# Recognition of a Bacterial Hemerythrin by a Helical Minibinder

The binder covers a surface of a bacterial hemerythrin where several helices run side by side. Leucine, isoleucine, methionine and tyrosine side chains form a nonpolar patch there, bordered by charged and amide groups. Every effect on binding described here, like every structure, is predicted by computation rather than measured.

Target sequence: MNITQALVDHHGVLRQLFEQSKTNIAVADDFIRHLTVHHTMEEKYFYDILEGEAQAHKKALEAVNEHHIIEMIIKDLQRFPRDHENFAIKVESLGEYTTHHLDEEETVIFPMAEQLLPPENQATLGTLFAQAKTMLLGITLPPVPGKAGSKAGKALIGAKKKEAPVKPAAVETRTLPPDLGIGSLRK

Starting binder, 69 residues: SEEEKERLIKNIKIFFEYKLGEWEEIRKSGKKLTGKERLEKLKKELKQLNIIIKTGPDDEEEFFKLIQQ

Backbone model:
Amino acid sequence: MNITQALVDHHGVLRQLFEQSKTNIAVADDFIRHLTVHHTMEEKYFYDILEGEAQAHKKALEAVNEHHIIEMIIKDLQRFPRDHENFAIKVESLGEYTTHHLDEEETVIFPMAEQLLPPENQATLGTLFAQAKTMLLGITLPPVPGKAGSKAGKALIGAKKKEAPVKPAAVETRTLPPDLGIGSLRK
Amino acid sequence: SEEEKERLIKNIKIFFEYKLGEWEEIRKSGKKLTGKERLEKLKKELKQLNIIIKTGPDDEEEFFKLIQQ
Repeated sequence: MNITQALVDHHGVLRQLFEQSKTNIAVADDFIRHLTVHHTMEEKYFYDILEGEAQAHKKALEAVNEHHIIEMIIKDLQRFPRDHENFAIKVESLGEYTTHHLDEEETVIFPMAEQLLPPENQATLGTLFAQAKTMLLGITLPPVPGKAGSKAGKALIGAKKKEAPVKPAAVETRTLPPDLGIGSLRK
Repeated sequence: SEEEKERLIKNIKIFFEYKLGEWEEIRKSGKKLTGKERLEKLKKELKQLNIIIKTGPDDEEEFFKLIQQ
């Protein structure tokens, strides 16, 4: 699976989670968790590479700037009272902005990347993205035996959290969410 | 087996954690890698990941030697 197909596949999950959140606001946590992991891994395995292509350089920077805006919206949401009537409205605003961003990627950026990147490189990036995403979200992994308190998942996420103090602020905003909630196991 | 599957999952998580640490050290150094340099490092990471998945190493010393290459 190449990188653009892996990204589009996860866009489908993001759209489904957003749609479900409109009738079940508890799904908003899964939407935000998936979105955060998606953008973090997309920057590492896609946009950081695409930025090196002269023809796509500006588009890669613009897309990452939109990721930062989405991250700011997510941080605002995570600090906002969940029982307030405006919480669901804020989730809808996030989802609508995200959808516009995903549409631009699929119609403009991904076709450009497919022309610029060798197929072998697209496959390498796609494999790494899919594996990293799966590990961080735990979607395809079985429950870890004896993980009262999600210790196995917590250890991996905790290691990312512990690395944050050694990262300047800019990287902190692009790394895995500080409170992923060990999001692979939100119950 | 379930034991082998659990070990593989654990090793893959440790692999990505270790590689994130390597990328953080590069970022802290202030070194700006080109897109080509980033891709070459990622290709090496994929080779290491494929070896972990295929061989399922169960010796901790051998596992860490592999991922540190």

At the outset, the binder's first helix sets Lys13, Phe16 and Trp23 against the target, and its second contributes Arg38, Leu39, Leu42, Lys43, Leu46 and Leu49. Each variant is made from the incumbent, the best design so far, and compared with it. Mutated residues always belong to the binder.

## 1. Phe16→Val

Phe16, in the first helix, rests against target Gln131, Ala132 and Met135. The computed effect of Phe16→Val on binding is negative, and the incumbent stays. No reliable bound arrangement emerges. Valine is also nonpolar, but it is probably too short to cover the surface beneath the ring.

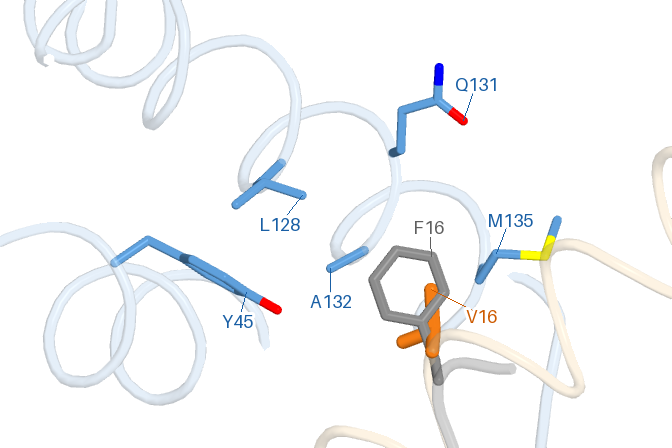
Phe16→Val near target Gln131, Ala132 and Met135, with the old side chain gray, the new one orange and target residues blue. Each close-up shows one of several predicted models, with close polar atoms joined by dashes; the discussion ignores those that don't recur across predictions.

## 2. Lys28→Pro

Lys28, late in the first helix, has no lasting contact with the target. The predicted verdict on Lys28→Pro is an impaired binder, whose placement is uncertain. Proline lacks the backbone NH used in helical hydrogen bonding, so it may distort the helix that presents Phe16 and Trp23.

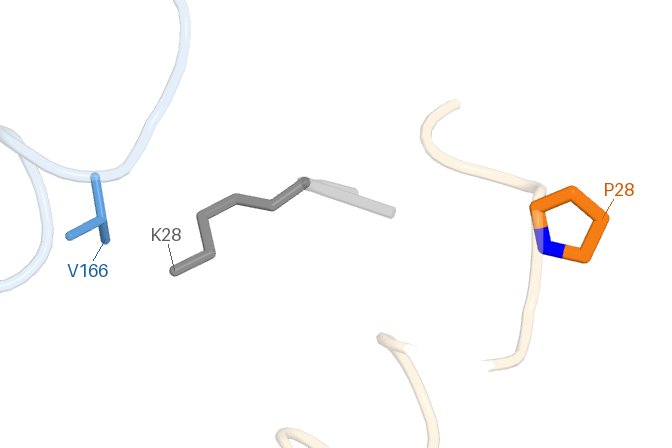
Lys28→Pro, overlaid on the incumbent's pose, near target Val166.

## 3. Glu24→Asp/Arg27→Trp

Neither of these first-helix residues touches the target consistently. With Glu24→Asp/Arg27→Trp, predicted affinity falls below the incumbent's, and no dependable complex is found. Lost contacts do not explain this. Aspartate's weaker preference for helices or an exposed tryptophan could be responsible, but the two cannot be separated.

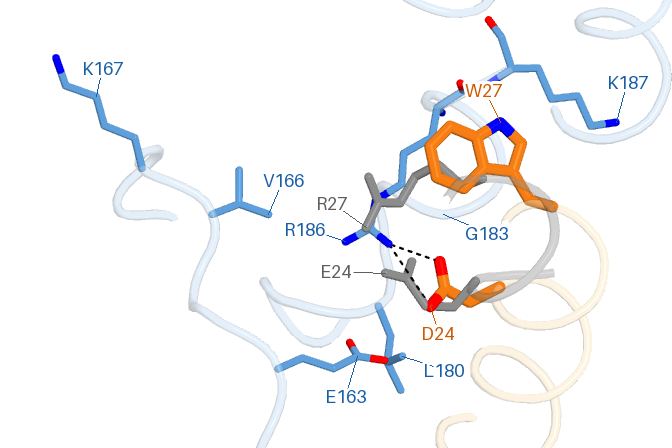
Glu24→Asp/Arg27→Trp with target residues including Glu163, Val166 and Lys167.

## 4. Trp23→Gln/Lys28→Leu

Trp23 lies against target Lys44, while Lys28 has no steady partner. Next to the incumbent, Trp23→Gln/Lys28→Leu is predicted to bind worse, and its position on the target is unresolved. An indole offers a lysine side chain a broad face that glutamine cannot supply. That loss is a plausible cause, although the leucine may contribute.

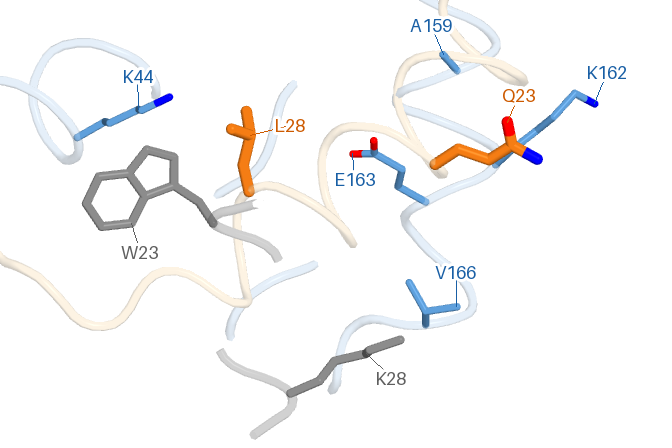
Trp23→Gln/Lys28→Leu, overlaid on the incumbent's pose, near target Lys44, Glu163 and Val166.

## 5. Ile9→Lys/Arg38→Lys

Ile9, in the first helix, makes no regular contact. Arg38, in the second, leans on target Asp48 and forms a salt bridge with it. The Ile9→Lys/Arg38→Lys variant is expected to bind more strongly, and it becomes the incumbent.

The binder shifts, and Lys9 grazes target Met135. Lys38 hydrogen-bonds to the backbone of target Asp48, packs against Ile49 and pairs with Glu51. Lysine seems well suited to this edge, with a hydrocarbon stem for the isoleucine and a charged tip for the oxygens beside it. Neither mutation is tested alone, however, so the credit belongs to the pair.

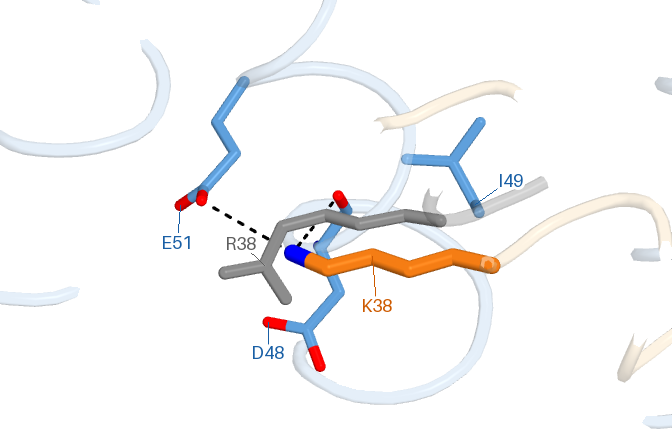
Arg38→Lys with target Asp48, Ile49 and Glu51.

## 6. Phe16→Ala/Phe64→Val

In the new incumbent, Phe16 covers target Gln131 and Ala132, while Phe64, in the third helix, has no stable target contact. The computed effect of Phe16→Ala/Phe64→Val is strongly negative, with no credible docked structure. Removing the ring at 16 probably leaves a gap, as with valine, but shrinking Phe64 could also weaken the binder's own fold.

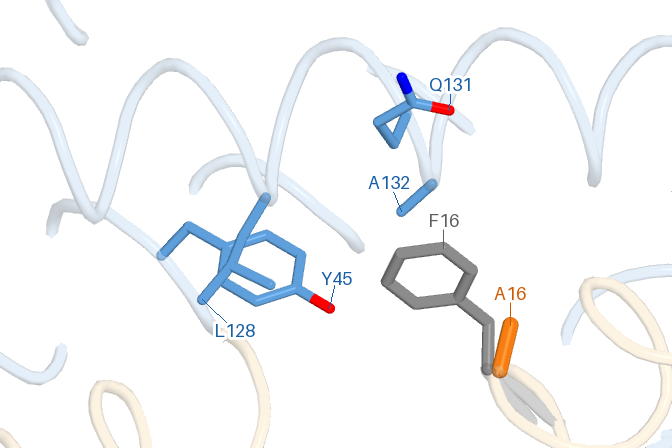
Phe16→Ala, overlaid on the incumbent's pose, near target Tyr45, Leu128, Gln131 and Ala132.

## 7. Lys9→Arg

Lys9 only brushes target Met135. The predicted verdict on Lys9→Arg is a weaker binder. Arg9 finds no steady partner, and the binder shifts so that its Leu20 meets target Leu176. Positive charge alone is evidently insufficient here, though so faint an original contact hardly explains the decline.

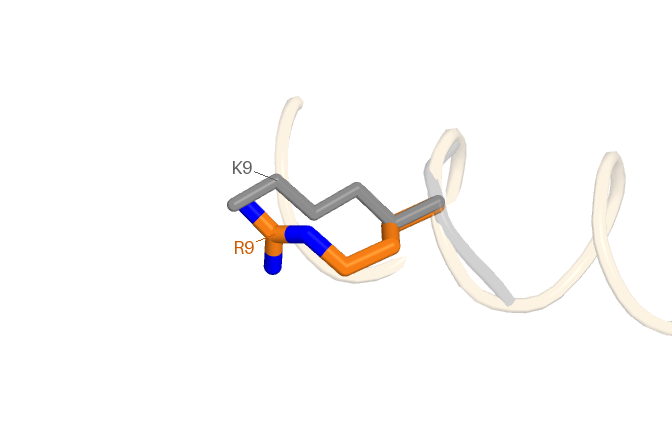
Lys9→Arg, with the earlier binder overlaid on the new pose and no target residue near enough to draw.

## 8. Phe16→Arg

This mutation returns to the ring that covers target Gln131 and Ala132. Predicted affinity for Phe16→Arg drops far below the incumbent's, and the complex loses definition. Arginine has ample length, but it would bring a charge into a largely nonpolar pocket, probably giving up water without gaining a compensating partner.

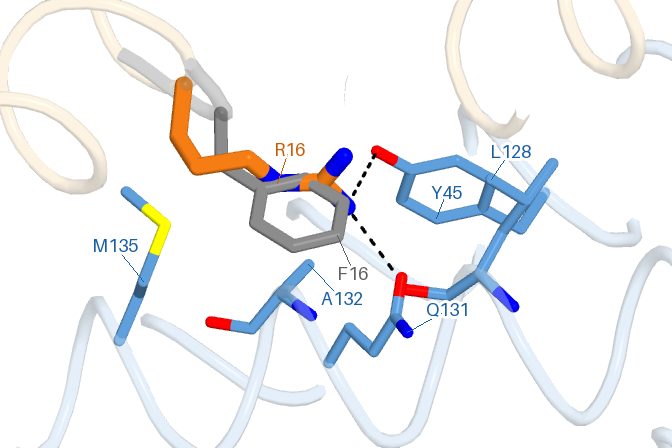
Phe16→Arg with target Tyr45, Leu128, Gln131, Ala132 and Met135.

## 9. Glu24→Gln

In the incumbent, Glu24 rests on Val166, in the target's long C-terminal tail. Next to that design, Glu24→Gln is modelled to bind worse. Gln24 holds no contact, the binder moves, and its Lys13 leaves target Ile139. Since the two side chains have similar shapes, the missing charge may matter, but no salt bridge confirms this.

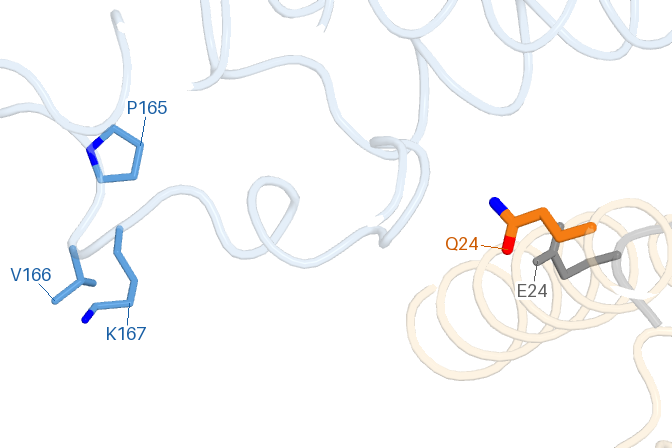
Glu24→Gln with target Pro165, Val166 and Lys167.

## 10. Glu17→Tyr/Tyr18→Leu

Glu17 lightly touches target Ile139, and its first-helix neighbor Tyr18 has no persistent target contact. The Glu17→Tyr/Tyr18→Leu variant is expected to bind much less strongly, and it cannot be placed with confidence. Such sparse contacts do not account for so large a loss. A ring at 17 may crowd the interface, or Tyr18 may support the binder's fold.

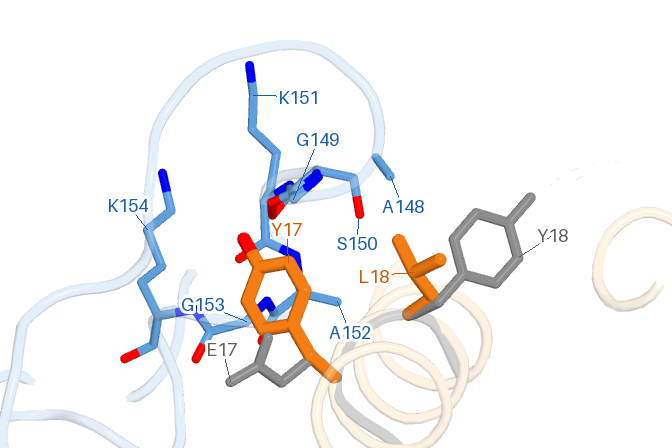
Glu17→Tyr/Tyr18→Leu, overlaid on the incumbent's pose, beside target Ala148 through Lys154.

## 11. Ile12→Phe

Ile12, one helical turn before Phe16, packs against target Met135. The computed effect of Ile12→Phe is sharply negative, leaving no well-defined binding mode. Aromatic rings often pair well with methionine, so the likelier difficulty is space: the larger, rigid side chain may hold the helices apart.

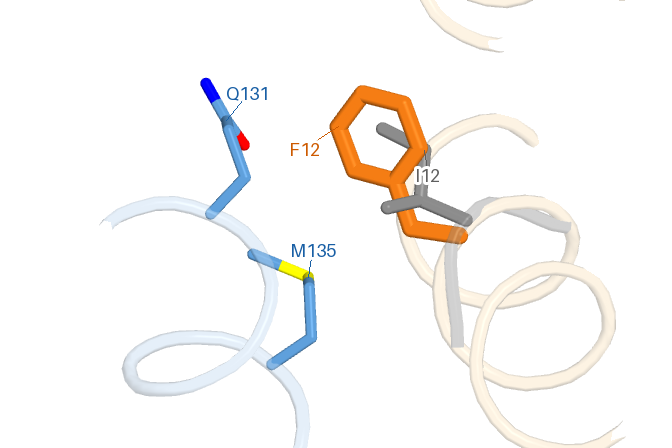
Ile12→Phe, overlaid on the incumbent's pose, near target Gln131 and Met135.

## 12. Glu17→Asp/Lys43→Glu

Glu17 skims target Ile139, and Lys43, in the second helix, donates a hydrogen bond to target Asn121. The predicted verdict on Glu17→Asp/Lys43→Glu is a poorer binder. It adopts a different pose, with Asp17 grazing target Glu172, Thr173 and Leu176, and Glu43 lying against Leu128. Losing the hydrogen bond and setting a carboxylate by a leucine could both be costly, but the shortened residue at 17 may share the blame.

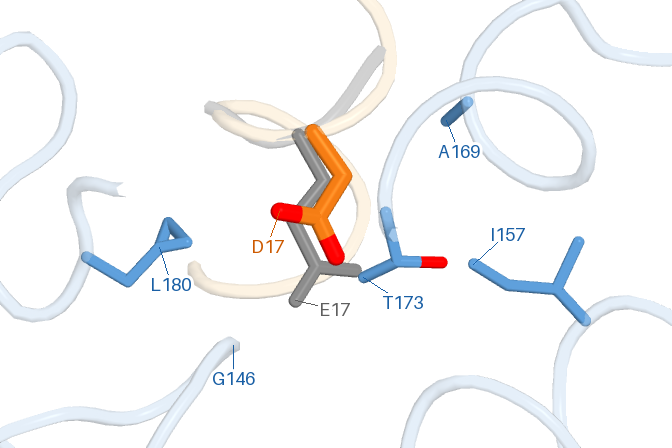
Glu17→Asp, with the earlier binder overlaid on the new pose, near target Ile157, Ala169, Thr173 and Leu180.

## 13. Phe16→Gly/Gly21→Phe

Phe16 sits on target Gln131 and Ala132, whereas Gly21, further along the helix, has no steady contact. With Phe16→Gly/Gly21→Phe, predicted affinity is diminished.

Gly16 scarcely reaches target Met135, and Phe21 settles on Pro177 in the tail. As the binder shifts, its Leu20 gains target Thr40 and its Arg27 pairs with Glu43. Binder Leu42 trades target Leu128 for Lys44, and binder Lys13 loses Ile139. The new contacts apparently fail to repay those lost.

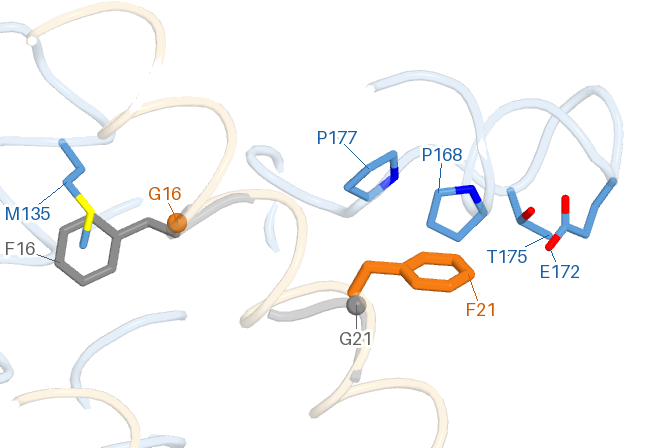
Phe16→Gly/Gly21→Phe, with the earlier binder overlaid on the new pose, near target Met135, Glu172 and Pro177.

## 14. Phe16→Trp

Here another aromatic residue replaces the phenylalanine over target Gln131 and Ala132. Next to the incumbent, Phe16→Trp is predicted to bind worse. The binder takes a different pose, in which Trp16 contacts target Met41, Lys44, Ala132 and Leu136. The indole finds partners, but perhaps only by displacing the rest of the interface. With smaller, charged and larger replacements all in losing variants, the site appears matched to phenylalanine.

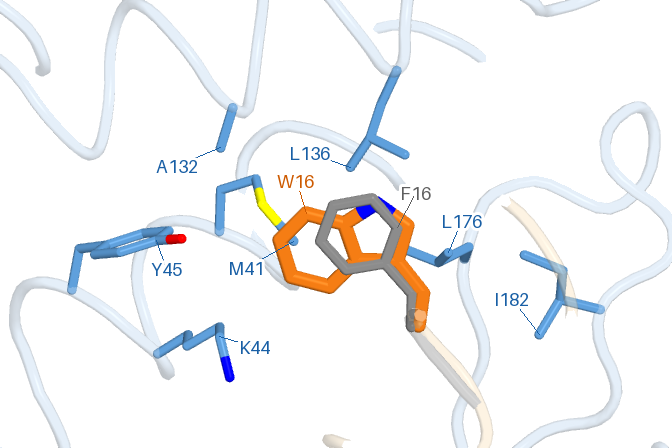
Phe16→Trp, with the earlier binder overlaid on the new pose, near target Met41, Lys44, Ala132 and Leu136.

## 15. Glu17→Arg/Lys38→Met

Glu17 makes glancing contact with target Ile139, while Lys38 engages the Asp48 backbone, Ile49 and Glu51. The Glu17→Arg/Lys38→Met variant is expected to bind far less strongly, and no trustworthy pose results. Methionine keeps a nonpolar stem but cannot reproduce lysine's hydrogen bond or salt bridge. That is a likely cost, although the charge reversal at 17 prevents a firm assignment.

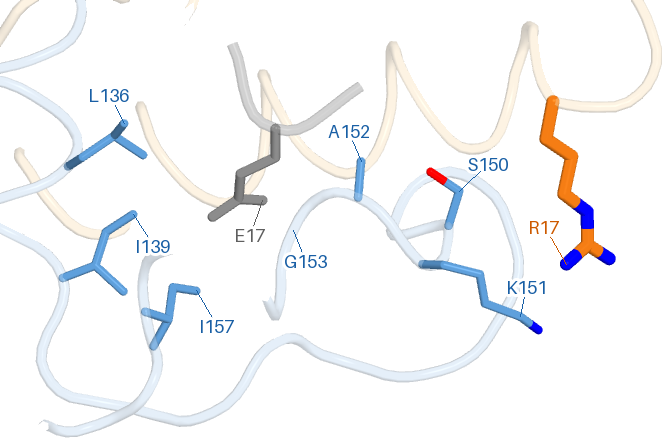
Glu17→Arg, overlaid on the incumbent's pose, near target Leu136, Ile139 and Lys151.

## 16. Leu49→Tyr

Leu49, in the second helix, packs against target Gln131. The computed effect of Leu49→Tyr is strongly positive, and this variant becomes the incumbent.

Tyr49 keeps the packing and adds a hydrogen bond to Gln131. The binder also shifts: its Leu20 reaches target Thr40, its Trp23 hydrogen-bonds to Asp48, and its Arg27 forms a salt bridge with the same aspartate, while its Leu42 leaves Leu128. Tyrosine probably suits glutamine by offering both a flat face and a polar group, and the resettled first helix may add to the gain.

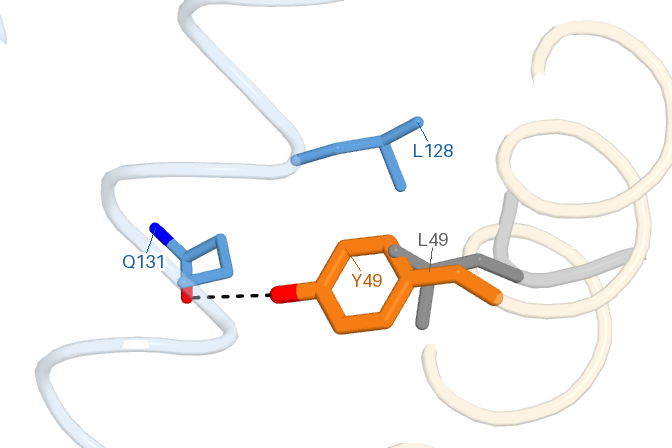
Leu49→Tyr with target Leu128 and Gln131.

## What the target asks of a binder

The best design carries Ile9→Lys/Arg38→Lys/Leu49→Tyr. It is predicted to bind far better than the starting design, through a confidently modelled interface.

Final binder: SEEEKERLKKNIKIFFEYKLGEWEEIRKSGKKLTGKEKLEKLKKELKQYNIIIKTGPDDEEEFFKLIQQ

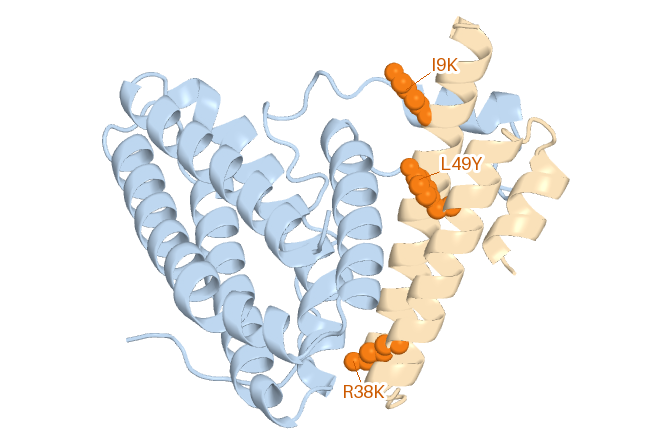
The final complex, with the target pale blue, the binder pale orange and side chains that differ from the start as orange spheres.

The predictions favor a closely fitted nonpolar center. Binder Phe16 covers target Gln131, Ala132 and Met135, with Ile12 and Lys13 also on the methionine. Binder Leu20 meets target Thr40 and Met41, Leu42 meets Tyr45 and Ile49, and Leu46 meets Thr124, Thr127 and Leu128, although these leucines are untested by mutation.

Around that center, the predictions favor side chains that combine packing with polar bonds. Tyrosine at 49, on target Gln131, has the clearest support. Binder Lys38 engages the target's Asp48 backbone and Glu51. Binder Trp23 and Glu45 flank target Lys44, and Trp23 joins Arg27 in binding target Asp48.

They disfavor shrinking, enlarging or charging position 16, a ring at 12, proline at 28, arginine at 9 and glutamine at 24. Replacing Glu17 or Trp23, or removing the charge at 38, also looks risky, though that evidence comes only from paired mutations. New contacts with the target's tail offer no predicted advantage in these variants, and the best design's interface lies on the helices.